# Fitting a minibinder to a glutaredoxin family protein

The surface our binder covers is a patch of loops and short helical stretches, where exposed hydrophobic side chains lie among charged ones. It belongs to a glutaredoxin family protein from Chloroflexota, and the binder, an 88-residue helical miniprotein, meets it with its second and third helices.

Target sequence: MAADPADEVEVVLYMGTDCHLCQIARHLLLALRRSIPFRLREVEIASDPDLERRYLLEVPVIEVDGEVAAQAPVKIEAVRAAVVRARLRRAALG

Starting binder: MDEVARRLLELRDKNVKEGDREKLLNLLKYIMAVGREYGVTQYGPDIVDYLLAKEYDKAREVARKAIEELLKYDRKSLEEIAEMFEAQ

Structure prediction before any mutation:
């Protein structure tokens, strides 16, 4: 499992403080990961004033291997497609 | 003023009056998402600046301008947003 390059796809979730939409996105990503392996990293935008200004009205924002896959309102099918493509790319390189 | 714009601004005003930061931000996020679909993205940064400075009247004026422009592109989406938040 951990040795499979495709499983190393990184999904980043940008989140805001007290953001219900962000918590929904997080739950969707956790559910998706049960069927399609990837690494999940959560970034709180309040930790950086530049992130907060840029993302306050955008979160949740989901990136897959550095490319935006979804923004509010999150469509989980777009995230699934992006993860599948990233996994295939990593498998081909590997 | 367009009826959909009035409805959205009344929702915004209620959320500010009641101190419901999450509902205020969610309403604005849905409106800005319509803007992103049509390449109308210049209003979000100014709204954020005014919100972070707690200048709610100035944020309101920028939001009004954004809504009025977006009504030219996609009235239906804005009306659906108003209905969604009125049902809460």
């Amino acid at each position: 499992m951990a040795a499979d390059p495709a499983d190393e796809v990184e999904v980043v979730l940008y989140m805001g403080t007290d953001c219900h939409l962000c918590q929904i996105a997080r739950h969707l990503l956790l559910a998706l990961r049960r069927s399609i392996p990837f690494r999940l990293r959560e970034v709180e935008i309040a930790s950086d004033p530049d992130l907060e200004r840029r993302y306050l009205l955008e979160v949740p924002v989901i990136e897959v291997d550095g490319e935006v896959a979804a923004q509010a309102p999150v469509k989980i099918e777009a995230v699934r497609a992006a993860v599948v493509r990233a996994r295939l790319r990593r498998a081909a390189l590997g | 003023m367009d009826e959909v714009a009035r409805r959205l601004l009344e929702l915004r005003d209620k959320n500010v009056k009641e101190g419901d930061r999450e509902k205020l931000l969610n309403l604005l996020k849905y409106i800005m998402a319509v803007g992103r679909e049509y390449g109308v993205t210049q209003y979000g940064p100014d709204i954020v600046d005014y919100l972070l400075a707690k200048e709610y009247d100035k944020a309101r004026e920028v939001a009004r301008k954004a809504i009025e422009e977006l009504l030219k592109y996609d009235r239906k989406s804005l009306e659906e947003i108003a209905e969604m938040f009125e049902a809460q």

All structures and outcomes here are computed predictions of the interface, not measurements. Each candidate adds mutations to the parent, the best binder so far, and is compared with it.

## Candidate 1: Glu22→Arg

Q: Glu22, in helix 2, rests on the target's His20 and hydrogen-bonds to its backbone. Is the predicted effect of Glu22→Arg on affinity positive, negative or null?

A: Negative. Arginine forms a salt bridge with the target's Asp18 but gives up His20, apparently a poor trade.

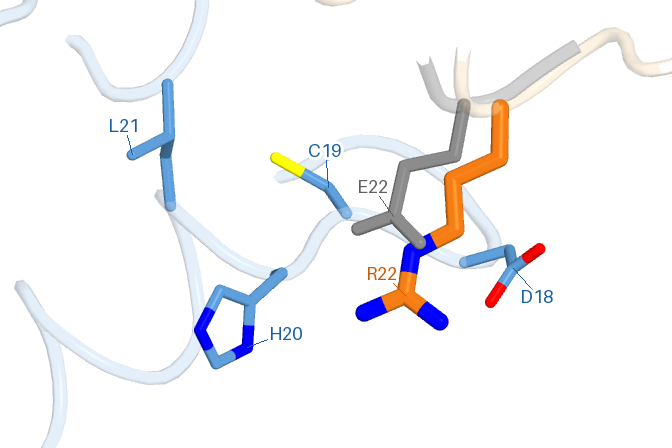
Glu22→Arg near the target's Asp18 and His20, with the old side chain gray, the new one orange and target residues blue. Each close-up shows one of several predicted models, with close polar atoms joined by dashes; the description keeps to bonds found in a majority of the models.

## Candidate 2: Val48→Ile

Q: Val48, in helix 3, lies against the target's Arg53, Leu56 and Leu57. With Val48→Ile, is binding predicted to drop?

A: Yes, sharply. Isoleucine keeps those neighbours, but the binder's Met32 loses Leu57 and its Asp49 stops packing against Arg53. The extra carbon probably crowds a snug fit.

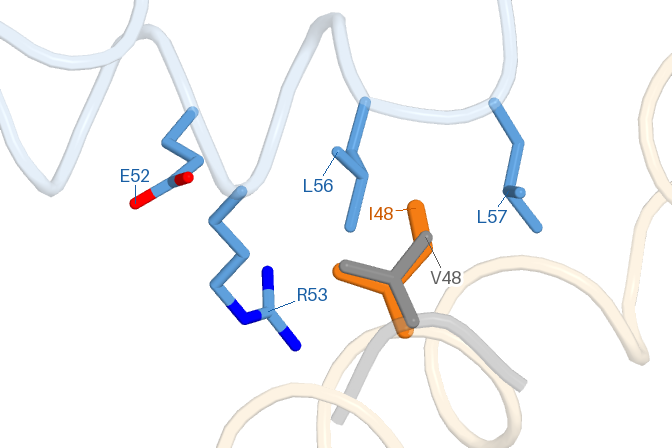
Val48→Ile with the target's Arg53, Leu56 and Leu57.

## Candidate 3: Ile47→Glu

Q: Ile47, also in helix 3, touches the target's Leu57. Would Ile47→Glu make predicted binding worse or better?

A: Much worse. Glutamate still reaches Leu57, but burying a charge beside a leucine is likely costly.

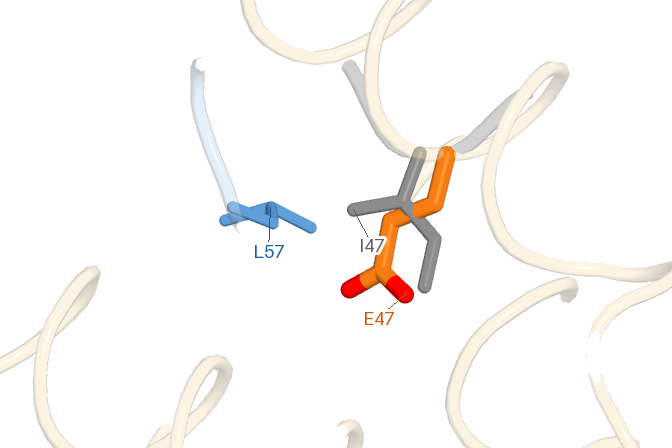
Ile47→Glu beside the target's Leu57.

## Candidate 4: Asn26→His

Q: Asn26, in helix 2, leans on the target's Leu21. Is Asn26→His predicted to give the target a stronger partner?

A: No, a weaker one. Histidine touches the same leucine, so the contacts offer no explanation.

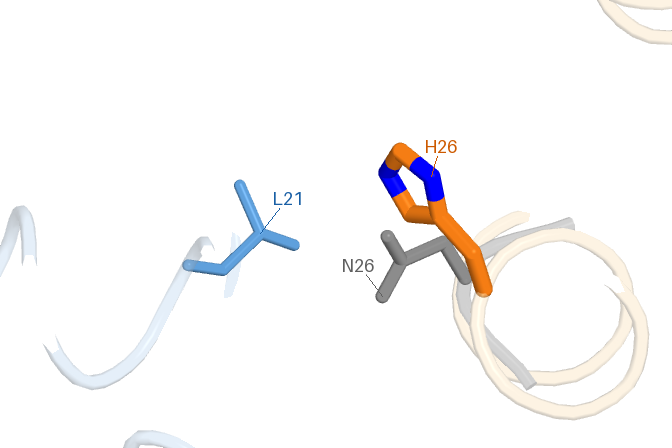
Asn26→His beside the target's Leu21.

## Candidate 5: Leu28→Ile

Q: Leu28, in helix 2, sits against the target's Leu57. Does Leu28→Ile favour or disfavour predicted binding?

A: It strongly disfavours it. That contact survives, but the binder's Met32, Arg36 and Asp49 lose packing against the target's Leu57, Gln71 and Arg53, respectively. Branching closer to the backbone may unsettle the helices.

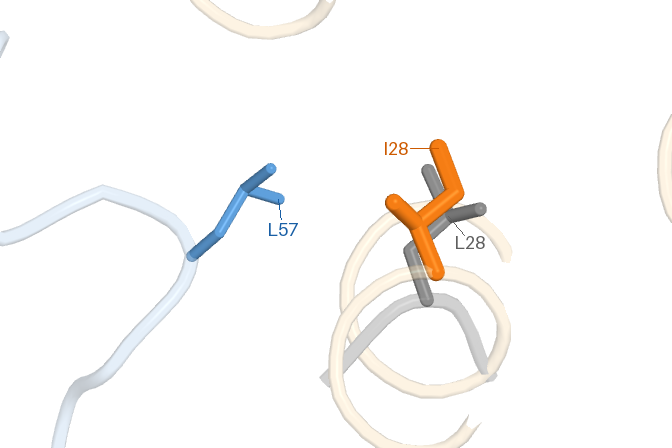
Leu28→Ile beside the target's Leu57.

## Candidate 6: Gly44→Arg

Q: Gly44, in helix 3, only grazes the target's Leu57. What is the expected effect of Gly44→Arg on affinity?

A: Positive, and this becomes the parent. Arginine lies along the target's Leu57 and Glu58, forms a salt bridge with Glu58 and hydrogen-bonds to the Arg54 backbone. The binder's Leu51 also reaches Leu57, while Met32 and Asp49 lose some packing. The long side chain seems to fill empty space and bring its charge to an acidic partner.

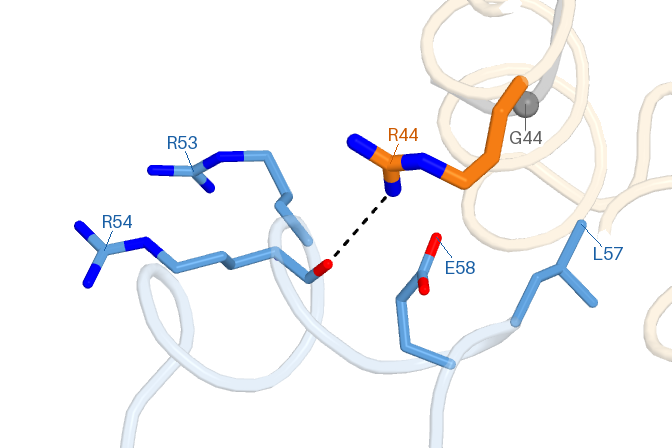
Gly44→Arg with the target's Arg54, Leu57 and Glu58.

## Candidate 7: Lys29→Met

Q: Lys29, in helix 2, touches the target's Leu57 and Val59 and hydrogen-bonds to the Val59 backbone. Is binding predicted to drop with Lys29→Met?

A: Yes. Methionine adds contact with the target's Cys19 but loses the hydrogen bond. The binder's Arg21 gains a salt bridge to the target's Glu52, while its Glu22 and Arg44 lose backbone hydrogen bonds and Glu22 approaches the like-charged Asp18. These losses may outweigh the gains.

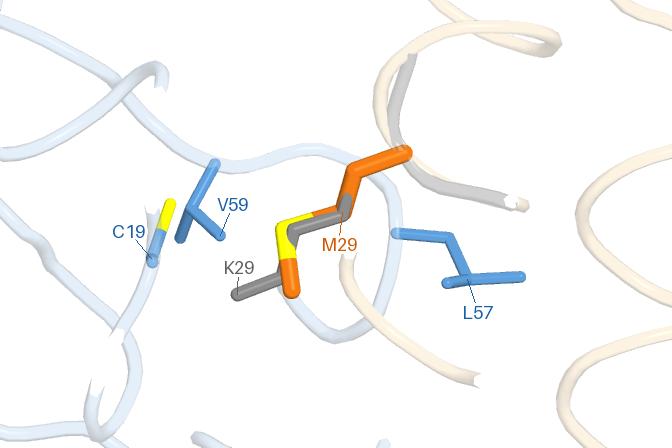
Lys29→Met with the target's Cys19, Leu57 and Val59, the old binder laid onto the new pose.

## Candidate 8: Arg36→His and Arg44→Glu

Q: Both arginines form salt bridges with the target's Glu58, and Arg36, in helix 2, also touches Gln71 and the Ala72 backbone. Would Arg36→His with Arg44→Glu make predicted binding worse or better?

A: Worse. His36 hydrogen-bonds to Glu58, but both salt bridges vanish and Glu44 sets a negative charge beside it. Poorer charge matching is plausible, though neither mutation is isolated.

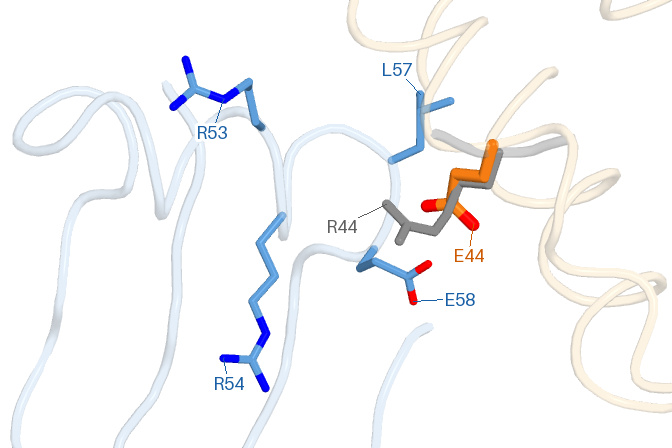
Arg44→Glu with the target's Arg54, Leu57 and Glu58.

## Candidate 9: Met32→Phe and Arg44→Tyr

Q: Met32, in helix 2, now just brushes the target's Leu57, while Arg44 engages Arg54, Leu57 and Glu58. Is Met32→Phe with Arg44→Tyr expected to make a stronger partner?

A: No, a weaker one. Both rings meet Leu57, and Tyr44 hydrogen-bonds to the Arg54 and Leu57 backbones. Losing position 44's salt bridge may matter, but either mutation could be responsible.

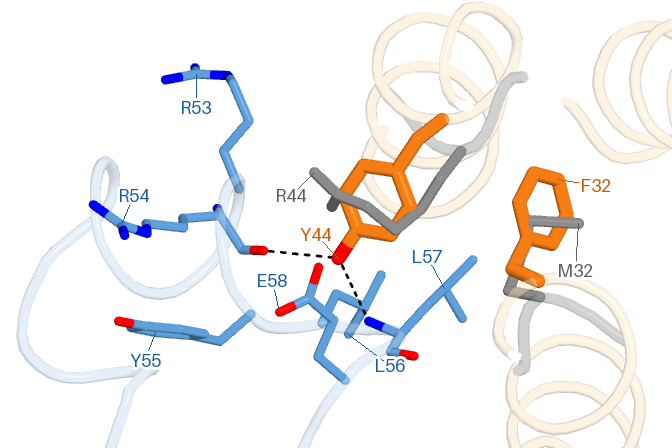
Arg44→Tyr and Met32→Phe around the target's Arg54, Leu57 and Glu58.

## Candidate 10: Arg36→Lys

Q: Arg36 pairs with the target's Glu58, touches Gln71 and hydrogen-bonds to the Ala72 backbone. Does Arg36→Lys favour or disfavour modelled binding?

A: It disfavours it. Lysine keeps the salt bridge and hydrogen-bonds to Gln71, but loses Ala72. Arginine's reach and branched tip seem to matter beyond its charge.

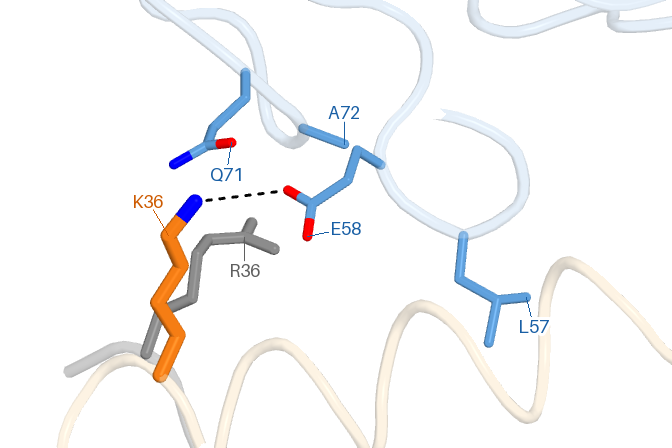
Arg36→Lys with the target's Glu58, Gln71 and Ala72.

## Candidate 11: Lys29→Met and Ala66→Phe

Q: Lys29 still meets the target's Leu57 and Val59, while Ala66, in helix 4, has no lasting target contact. What is the predicted effect of Lys29→Met with Ala66→Phe on affinity?

A: Positive, and both mutations enter the parent. Met29 again reaches the target's Cys19 and the binder's Arg21 pairs with Glu52, though Arg36 loses its salt bridge. Since Met29 alone fares worse on the same parent, Phe66 makes the difference in this pairing. It stays clear of the target, so it may act through the binder's own fold.

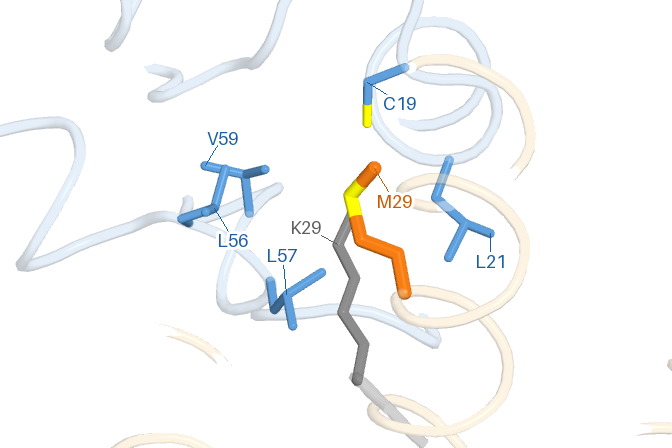
Lys29→Met with the target's Cys19, Leu57 and Val59.

## Candidate 12: Asn26→Tyr and Gln88→Leu

Q: Asn26 now hydrogen-bonds to the backbones of the target's Asp18 and His20, and the terminal Gln88 skims His20. Is binding predicted to drop with Asn26→Tyr and Gln88→Leu?

A: Yes, steeply. Tyr26 bonds to the His20 and Leu21 backbones instead, Leu88 makes no lasting contact, and the salt bridge from the binder's Arg21 disappears. The ring may be too bulky, but its effect is not isolated.

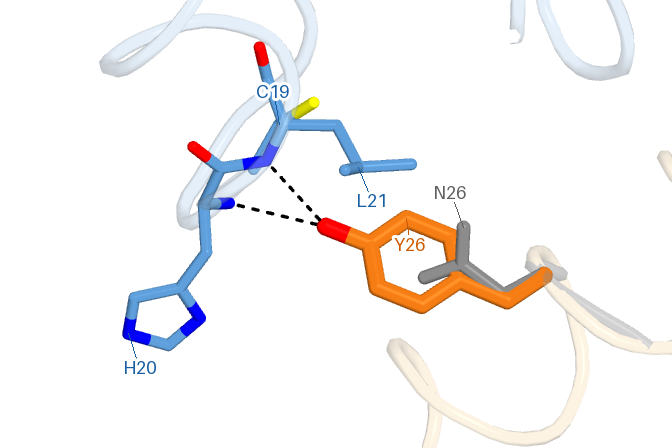
Asn26→Tyr near the target's His20 and Leu21, the old binder laid onto the new pose.

## Candidate 13: Leu52→Phe

Q: The binder's Leu52, in helix 3, touches the target's Arg53 and Leu56. Would Leu52→Phe make predicted binding worse or better?

A: Better, so it joins the parent. The ring extends to the target's Glu52 as well, and the binder's Arg44 gains a hydrogen bond to the Arg53 backbone. A broader side chain probably covers this patch more fully.

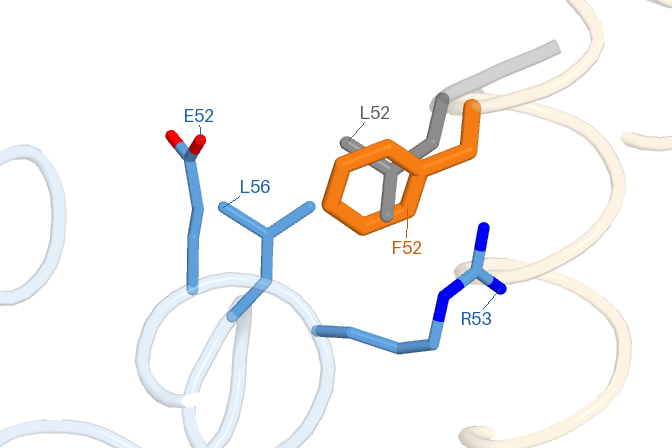
Leu52→Phe with the target's Glu52, Arg53 and Leu56.

## Candidate 14: Phe52→Val

Q: Phe52 spans the target's Glu52, Arg53 and Leu56. Is Phe52→Val predicted to give a stronger partner?

A: No, a weaker one. Valine holds none of the three and appears too short.

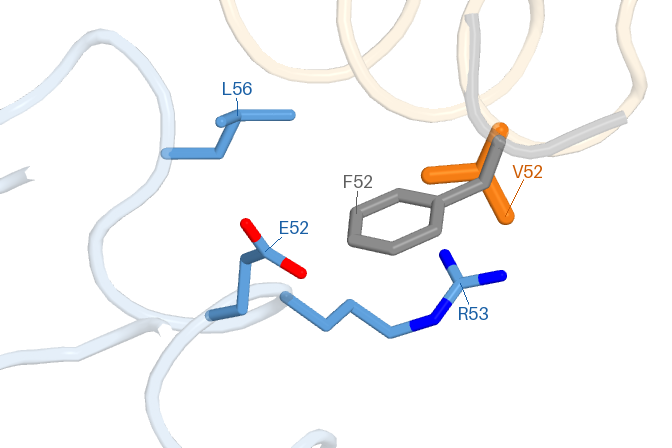
Phe52→Val near the target's Glu52, Arg53 and Leu56.

## Candidate 15: Leu25→Ile

Q: Leu25, in helix 2, rests on the target's Leu56. Does Leu25→Ile favour or disfavour predicted binding?

A: It disfavours it, although isoleucine touches both Leu56 and Leu57. The contacts leave this unexplained, but isoleucine generally suits helices less well than leucine.

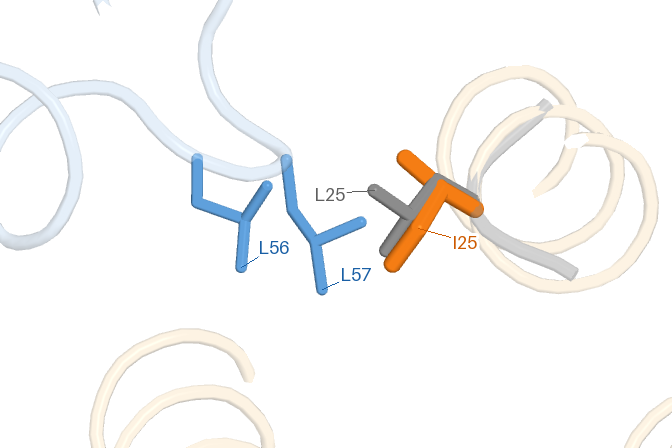
Leu25→Ile with the target's Leu56 and Leu57.

## Candidate 16: Ala33→Phe

Q: Ala33, in helix 2, faces the target's Ala72. What is the computed effect of Ala33→Phe on affinity?

A: Strongly negative. The ring also reaches the target's Leu21 and Pro73, but these extra contacts may reflect crowding.

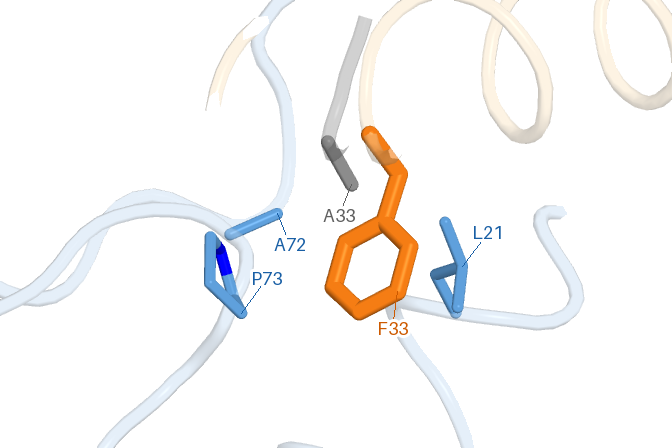
Ala33→Phe with the target's Leu21, Ala72 and Pro73.

## Candidate 17: Asn26→Asp

Q: Asn26 touches the target's His20 and hydrogen-bonds to the Asp18 and His20 backbones. Is binding predicted to drop with Asn26→Asp?

A: Yes, greatly. Aspartate bonds to His20 but loses Asp18. It lacks asparagine's hydrogen-bond donor and brings negative charge near an acidic residue, both likely drawbacks.

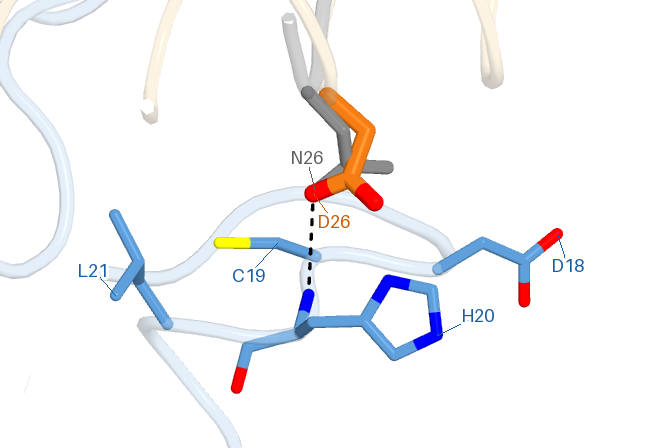
Asn26→Asp with the target's Asp18 and His20.

## Candidate 18: Ala33→Glu and Asp49→Ser

Q: Ala33 touches the target's Ala72, and Asp49, in helix 3, forms a salt bridge with its Arg53. Would Ala33→Glu with Asp49→Ser make predicted binding worse or better?

A: Far worse. Glu33 pushes a charge toward the target's Leu21 and Pro73, and Ser49 loses Arg53. Either could account for the decline.

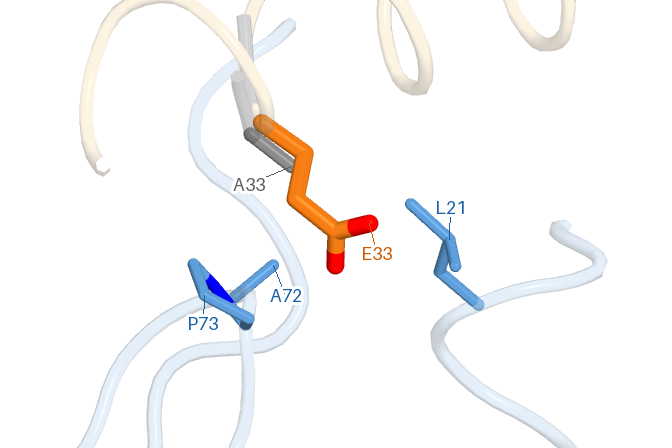
Ala33→Glu with the target's Leu21, Ala72 and Pro73.

## The best design and what this target wants

Candidate 13 is the overall best, carrying Lys29→Met, Gly44→Arg, Leu52→Phe and Ala66→Phe. It is predicted to bind far better than the starting design, with a confidently modelled interface.

Final binder: MDEVARRLLELRDKNVKEGDREKLLNLLMYIMAVGREYGVTQYRPDIVDYLFAKEYDKAREVARKFIEELLKYDRKSLEEIAEMFEAQ

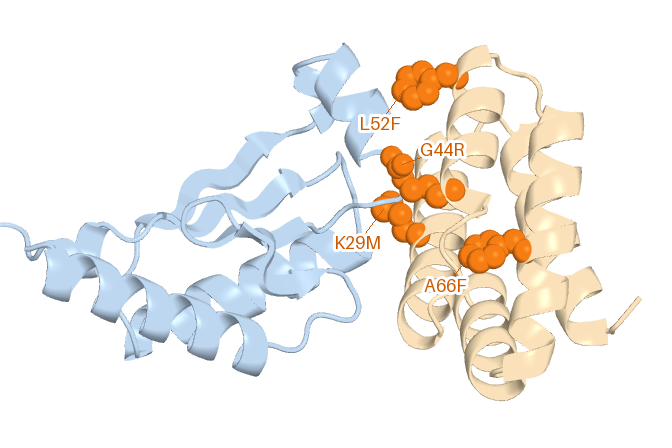
The final complex, with the target pale blue, the binder pale orange and side chains that differ from the start as orange spheres.

The predictions favour a closely fitted hydrophobic centre over the target's Leu56 and Leu57, supplied by the binder's Leu25, Leu28, Met29, Met32 and Val48, with Phe52 covering the edge. Met29 is favoured only alongside Phe66.

Around that centre, they favour matched polar groups: the binder's Arg44 at the target's Glu58 and nearby backbone, Arg36 at Gln71 and Ala72, and a small, neutral Asn26 at the Asp18 and His20 backbones. The binder's Arg21, Glu37 and Asp49 add salt bridges to the target's Glu52, Lys75 and Arg53, though none is tested alone.

They disfavour isoleucine at binder positions 25, 28 and 48, bulk at 33, a short side chain at 52, and negative charge at 26 or 47. Across this surface, fit appears to matter more than added contacts.